The site on this target, a YdhG-like domain-containing protein, posed a mixed chemical problem. Aromatic and aliphatic side chains, which favor being covered, lay among charged groups and loop backbone, which need either water or a polar partner. A binder had to bury the first kind without stranding the second.

Target sequence: MFTKKGDAAVLAKLRAMPAPYDGIGERLHAIIRENAPGLEPVVRWGLPFYVGGGEDVCYIKPGDTYVAFGFGETVNPAFEEGASMHPIVWNVTALDAETEARIAALVAKAVA

Starting binder, a 92-residue minibinder: SEEERIARKVERAYYLLIMGTKEQRRAFLRSLSEEERGRVLRGLVILIAELQEGEEEVSDEAVLRAAEEIAQEYFGLSAEQARALLERVLRR

This is the structural model for those sequences.
């Protein structure tokens, strides 16, 4: 219904954001593709999702003051048994090497 | 205004569609008046159609069918509940 598949569709959506978020979005897409190549990139409901095994594993929500990056409810790699709070969505305003490495690790864990 | 109030609720529904749990979405619908529920779900589909790019004409019927699907798949309504809710919108 409201779905367009493929890297080109996702990149077109991400590149439409104002700077610097267009670059952040493109870099997030690359990190996801590099660390979870089996996920299918799609644009659904106006935003990028990355789908595997019939589930939305993660998504990028475009914005003009931050880019939201998050995981599906059932596949949260940041879930820690016994914890009383669980992060699942991050508002990304900049990417440094530490932040990129953290996102890469989370993405790899979500599909492991 | 009432239009602004509905618009904010449509934006909340969109946030919950993307980031919320099924229970959060159900609780949100319960917080709305019966009249508001149909209007918000219809407005949600109009919003996502606009955001998806490729603004092909979308008939009122197609909008309402998509709203029924989203209500069932993501907001926890039965098919009967979704249809009844959106038939109310049509009578306006």

All structures and effects of sequence changes described here were computed, not measured. In the starting model, the binder's Leu17, Ile18, Ile48 and Tyr74 gathered around the target's Trp45, while binder Tyr14 and Gln52 hydrogen-bonded to the target's backbone. Each trial made replacements in the reference, the best binder up to that point.

## Trial 1: Leu17 and Ile18

Changing leucine 17 to serine and isoleucine 18 to methionine, both in helix 1, ranked lower than the start. Both still touched the target's Trp45, but position 18 traded target Tyr59 for Phe49, and binder Thr21 lost target Glu73. Despite new contacts from helix 4, a small polar serine and a flexible methionine may have covered the tryptophan less well.

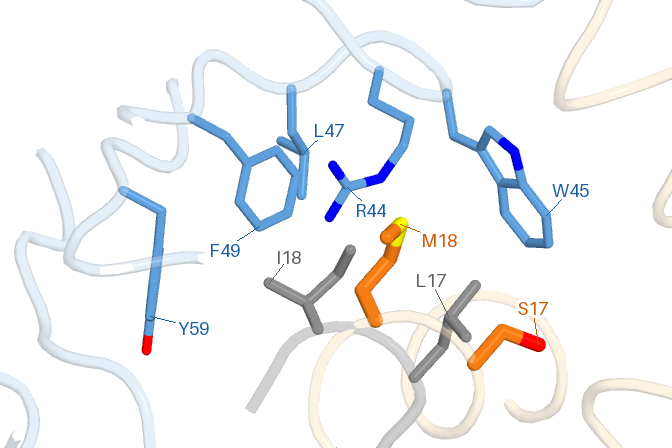
Leucine 17 to serine and isoleucine 18 to methionine near target Trp45, Leu47, Phe49 and Tyr59, with old side chains gray, new ones orange and target residues blue. Throughout, dashed lines are the polar contacts of just the one model drawn; the text follows the consensus of the predictions, so the two can differ.

## Trial 2: Lys22 and Tyr74

Lysine 22 to glutamate with tyrosine 74 to isoleucine scored far below the reference and left no reliable binding pose. Tyr74 had rested on the target's Trp45, and Lys22 had grazed target Glu73. Losing an aromatic partner or bringing two acids together could each have been responsible.

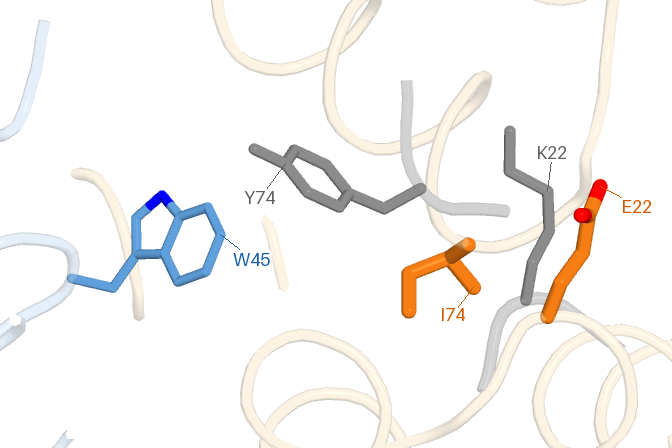
Tyrosine 74 to isoleucine and lysine 22 to glutamate, laid onto the earlier pose, with target Trp45.

## Trial 3: Leu17, Ile48 and Ala49

Three replacements, leucine 17 to valine, isoleucine 48 to methionine and alanine 49 to serine, together ranked worse. Positions 17 and 48 kept their partners, but Ser49 in helix 3 only brushed the target's Phe2, against which alanine had packed. The hydrophobic fit may have loosened.

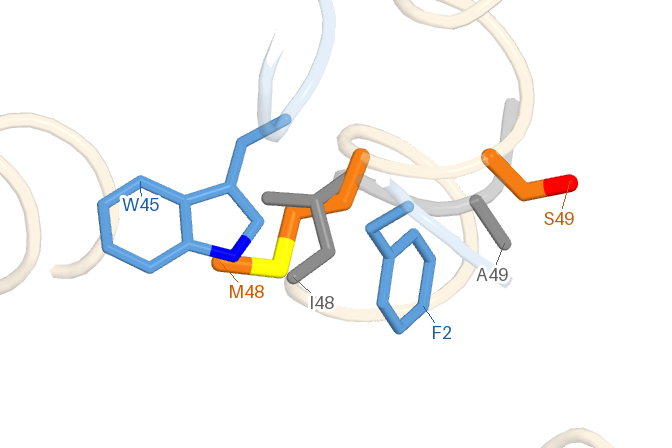
Isoleucine 48 to methionine and alanine 49 to serine beside target Phe2 and Trp45.

## Trial 4: Arg91

Arginine 91 to serine ranked higher and became the reference. Neither residue made lasting contact with the target from helix 5. Elsewhere, binder Ile18 reached target Lys61, and binder Gln52 added a hydrogen bond to the backbone of target Phe2. The contacts did not explain how a remote replacement brought this about.

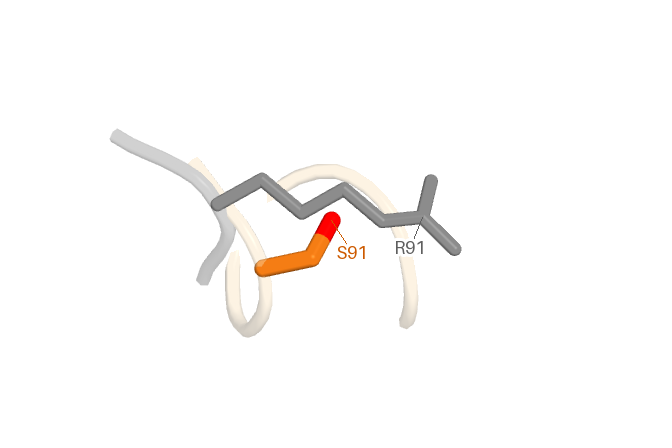
Arginine 91 to serine, with no target residue close enough to draw.

## Trial 5: Leu51

Predicted affinity fell sharply with leucine 51 to phenylalanine, and the model could no longer place the binder with confidence. Leu51, in helix 3, had hydrogen-bonded to the target's Lys13 through its backbone. Phenylalanine has the same backbone, so the trouble probably lay in fitting its broad ring.

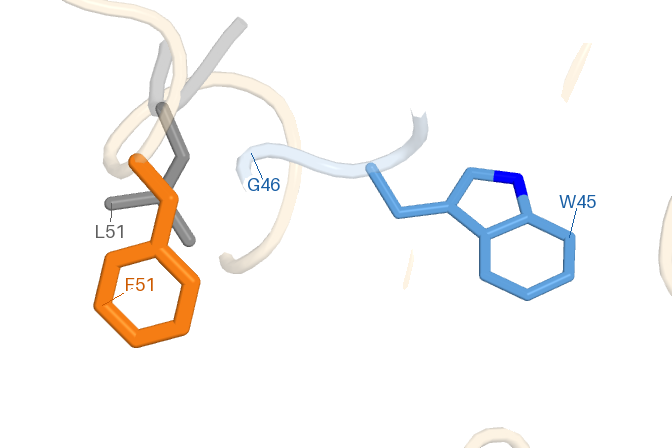
Leucine 51 to phenylalanine near target Trp45 and Gly46.

## Trial 6: Tyr14, Val58 and Ala62

A variant with tyrosine 14 to glutamine, valine 58 to isoleucine and alanine 62 to glycine ranked far lower, with its pose uncertain. Tyr14 had bonded to the backbone of target Trp45, and Val58, in a loop, had touched target Met1. Ala62 had no stable target contact, but glycine tends to weaken helices, so there were several possible causes.

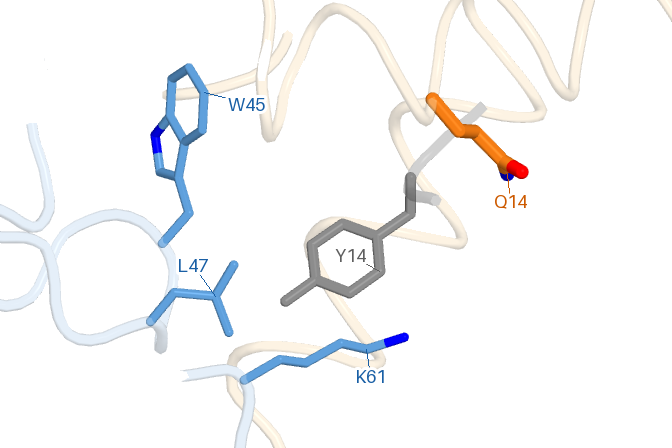
Tyrosine 14 to glutamine near target Trp45, Leu47 and Lys61.

## Trial 7: Leu17 and Ala66

Leucine 17 to phenylalanine plus alanine 66 to glycine was predicted to be very harmful. Leu17 had lain against the target's Trp45 and Ala66 against its Phe2, but now no dependable pose emerged. The ring may have crowded the tryptophan, or glycine may have destabilized helix 4.

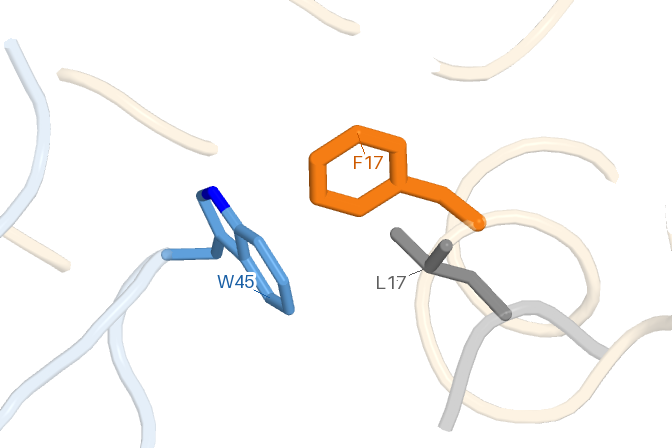
Leucine 17 to phenylalanine beside target Trp45.

## Trial 8: Ile48 and Leu51

With isoleucine 48 to valine and leucine 51 to proline, the binder scored far below the reference and had no convincing pose. Valine offered one carbon fewer where Ile48 had met the target's Phe2 and Trp45. Proline, which lacks a backbone NH, may have distorted helix 3 where it bonded to target Lys13.

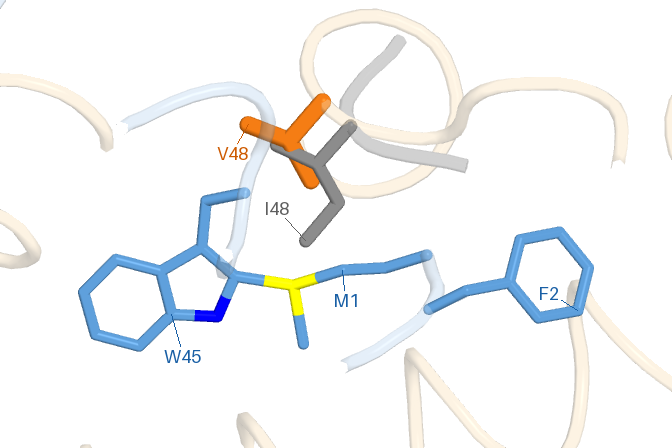
Isoleucine 48 to valine among target Met1, Phe2 and Trp45.

## Trial 9: Tyr14 and Gln52

Tyrosine 14 to serine and glutamine 52 to aspartate ranked far worse, leaving the binder's placement unresolved. Gln52 had hydrogen-bonded to the backbone of the target's Phe2, Val43, Trp45 and Gly46. Its amide can both donate and accept, whereas the shorter aspartate normally only accepts. Serine probably also lacked the reach for Tyr14's bond to target Trp45.

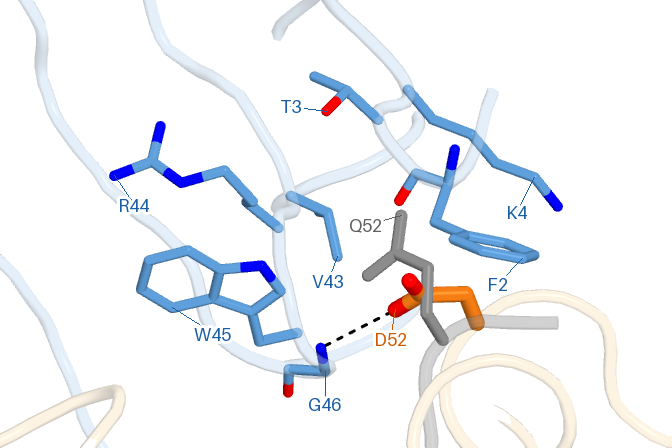
Glutamine 52 to aspartate near target Phe2, Val43, Trp45 and Gly46.

## Trial 10: Lys22, Arg25 and Glu53

Predicted affinity dropped steeply for lysine 22 to arginine, arginine 25 to aspartate and glutamate 53 to glutamine, and no trustworthy pose remained. From helix 2, Lys22 had made a backbone hydrogen bond with the target's Glu73, and Arg25 a salt bridge. Glu53 had only skimmed target Lys4. Reversing the charge at position 25 was a plausible cause, though it was not tested alone.

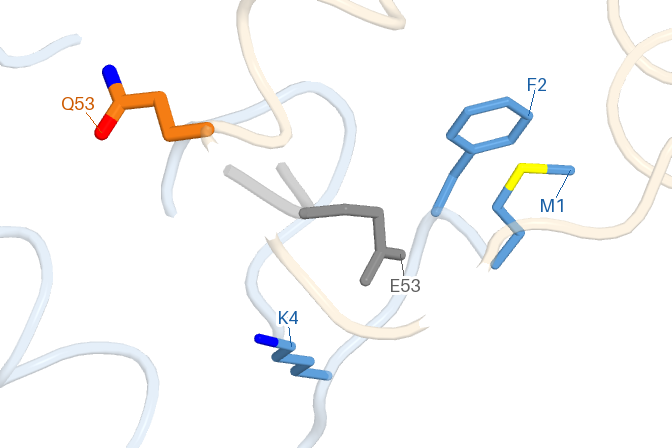
Glutamate 53 to glutamine, laid onto the earlier pose, near target Met1, Phe2 and Lys4.

## Trial 11: Tyr15 and Gln81

The pair tyrosine 15 to aspartate and glutamine 81 to glutamate scored above the reference, and both were carried forward. Tyr15 had had no steady partner, but Asp15 formed a salt bridge with the target's Lys61. Binder Tyr14 also settled against that lysine, while binder Met19 reached target Val89 and binder Ile48 reached target Met1. Glu81 stayed off the interface. The charge pair was an attractive explanation, but the two replacements were never separated.

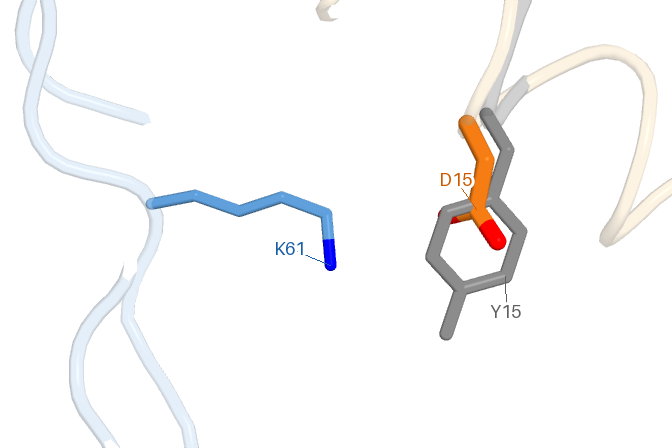
Tyrosine 15 to aspartate beside target Lys61.

## Trial 12: Arg25

On its own, arginine 25 to isoleucine ranked lower. In this reference, Arg25 had only just reached the target's Glu73; isoleucine lost that contact, and binder Ile48 lost target Met1, although binder Ala66 gained target Phe2. Even a loosely held positive charge seemed useful near the glutamate.

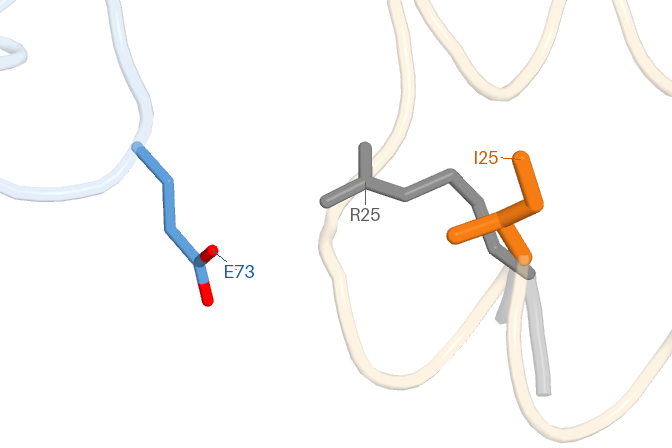
Arginine 25 to isoleucine near target Glu73.

## Trial 13: Tyr14

Tyrosine 14 to phenylalanine was predicted to be harmful. Removing just the hydroxyl eliminated the hydrogen bond to the backbone of target Trp45, and the ring now only grazed target Trp45, Leu47 and Lys61. Together with the glutamine and serine variants, this suggested a need for both the hydroxyl and the ring that positioned it.

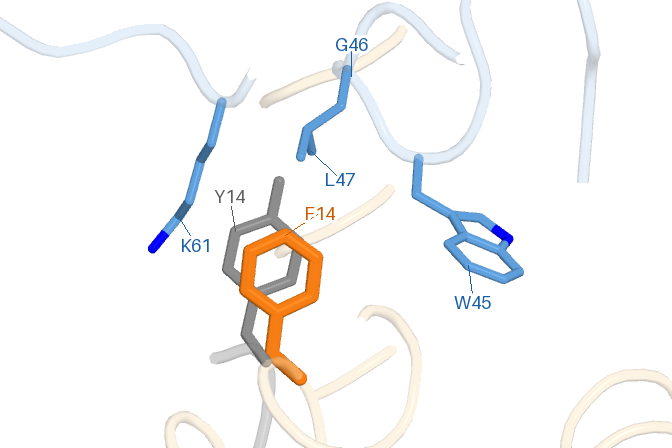
Tyrosine 14 to phenylalanine near target Trp45, Leu47 and Lys61.

## Trial 14: Glu34, Arg37 and Ala66

Glutamate 34 to aspartate, arginine 37 to alanine and alanine 66 to tyrosine ranked better, and all three joined the reference. Positions 34 and 37 had no stable target contact before or after. Ala66 had scarcely reached the target's Met1, whereas Tyr66 packed against it. Aromatic rings pair well with methionine and this one may have filled a gap, though the other replacements could have contributed.

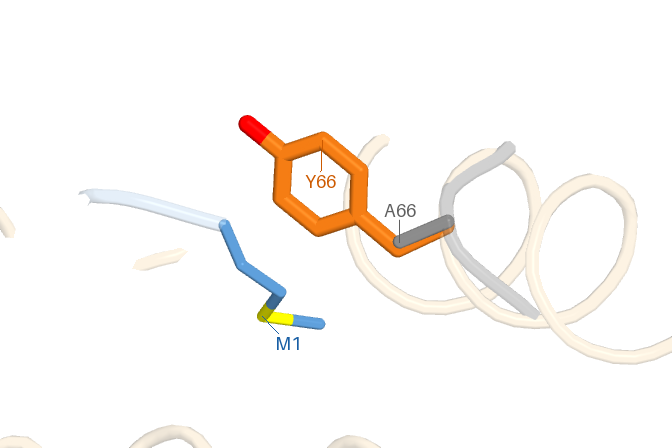
Alanine 66 to tyrosine beside target Met1.

## Trial 15: Leu17 and Ile48

Leucine 17 to lysine with isoleucine 48 to tyrosine scored below the reference. Lys17 lay against the target's Trp45 and Leu47, and Tyr48 added hydrogen bonds to the backbone of target Met1 and Phe2. However, the binder shifted: its Tyr14 lost the bond to target Trp45, its Ile18 left target Leu47, and its Met19 left target Tyr59. The new contacts apparently did not make up for the old.

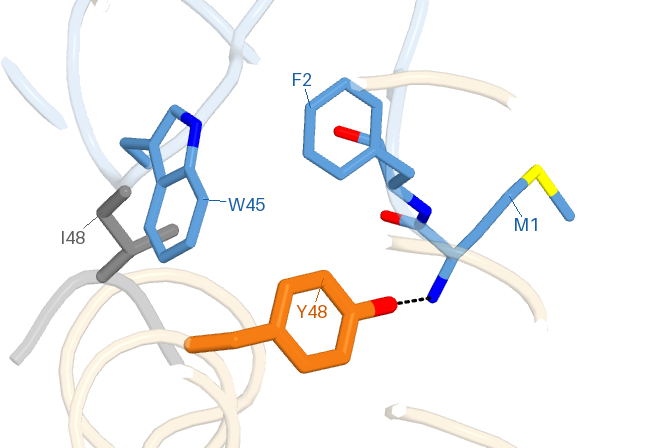
Isoleucine 48 to tyrosine among target Met1, Phe2 and Trp45.

## Trial 16: Leu17, Gly20 and Arg25

Combining leucine 17 to glutamate, glycine 20 to aspartate and arginine 25 to histidine ranked far lower. The binder moved, position 17 came off the target's Trp45, and His25 lost the salt bridge arginine had made with target Glu73. Asp20 sat at the edge of that same glutamate. Acids probably suited neither the hydrophobic patch nor the acidic one.

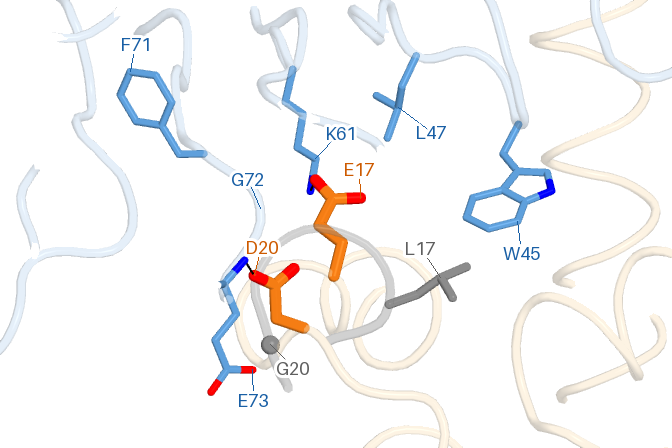
Leucine 17 to glutamate and glycine 20 to aspartate near target Trp45, Leu47, Lys61 and Glu73.

## Trial 17: Lys22 and Ile48

Lysine 22 to leucine with isoleucine 48 to tyrosine was predicted to be strongly harmful. Both Lys22's backbone bond and Arg25's salt bridge to the target's Glu73 disappeared. Tyr48 kept target Trp45 but exchanged target Met1 for Phe2, and helix 1 lost some packing. A new salt bridge from binder Glu53 to target Lys4 evidently did not compensate.

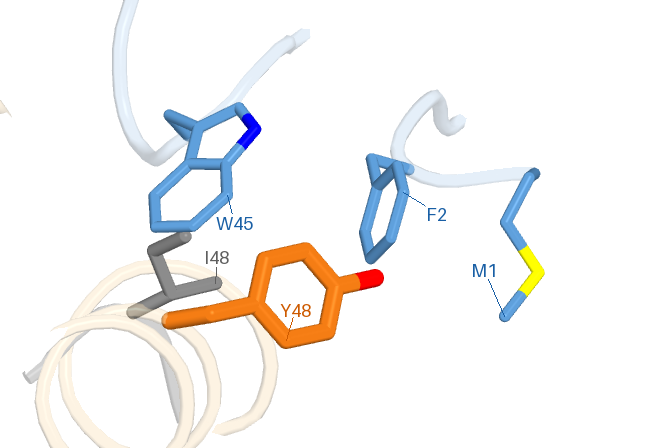
Isoleucine 48 to tyrosine near target Met1, Phe2 and Trp45, with the old binder laid onto the new pose.

## Trial 18: Arg25, Val45 and Glu53

Arginine 25 to methionine, valine 45 to asparagine and glutamate 53 to lysine ranked far worse, with no credible pose. The set removed the charge that had paired with target Glu73, made a hydrophobic partner of target Met1 polar, and put a positive charge near target Lys4 and Lys13. Any of these could have mattered.

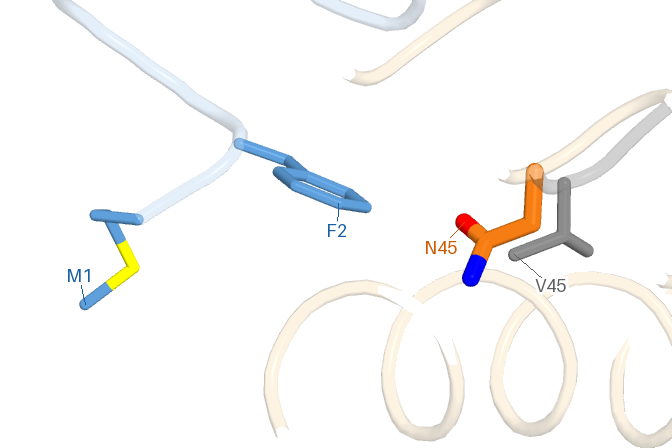
Valine 45 to asparagine beside target Met1 and Phe2.

## Trial 19: Ala82

Alanine 82 to serine was predicted to make little difference, and the reference stood. Neither side chain engaged the target from helix 5, consistent with a position that tolerated a small polar change.

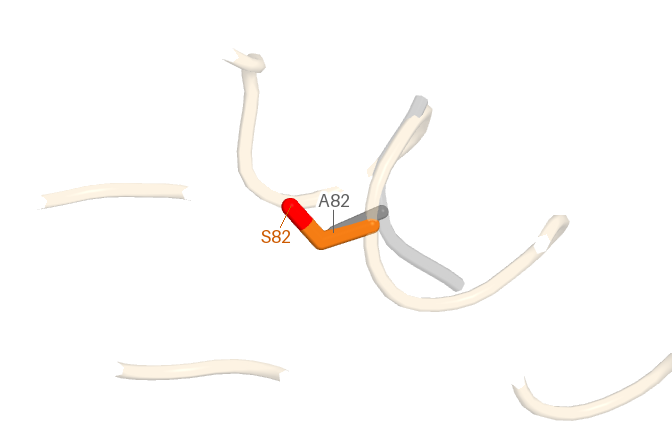
Alanine 82 to serine, with no target residue near enough to show.

## The resulting design

The best design came from trial 14. It ranked far above the start, had a confidently predicted interface, and carried Asp15, Asp34, Ala37, Tyr66, Glu81 and Ser91.

Final binder: SEEERIARKVERAYDLLIMGTKEQRRAFLRSLSDEEAGRVLRGLVILIAELQEGEEEVSDEAVLRYAEEIAQEYFGLSAEEARALLERVLSR

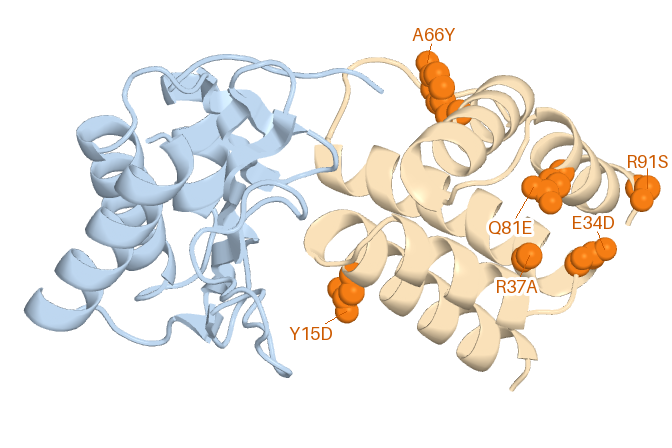
The final complex, with the target pale blue, the binder pale orange and side chains that differ from the start as orange spheres.

The predictions favored hydrophobic cover for the target's Trp45, supplied by binder Leu17, Ile18, Ile48 and Tyr74. Binder Ile18 and Met19 extended it across target Leu47, Tyr59 and Val89, while binder Val45, Ile48 and Tyr66 surrounded target Met1. For the target's backbone, the favored partners were a tyrosine with its hydroxyl at binder position 14 and a glutamine at 52. They also favored complementary charges, with binder Asp15 facing target Lys61 and binder Arg25 facing target Glu73.

Single replacements argued against phenylalanine at binder positions 14 and 51, and against trading Arg25 for a hydrophobic residue. Combined replacements gave less certain warnings against replacing Leu17, Lys22 or Ile48, putting glycine or proline in the helices, and bringing like charges together. Overall, the predictions favored preserving the fit around the target's Trp45 and adding contacts at its edges.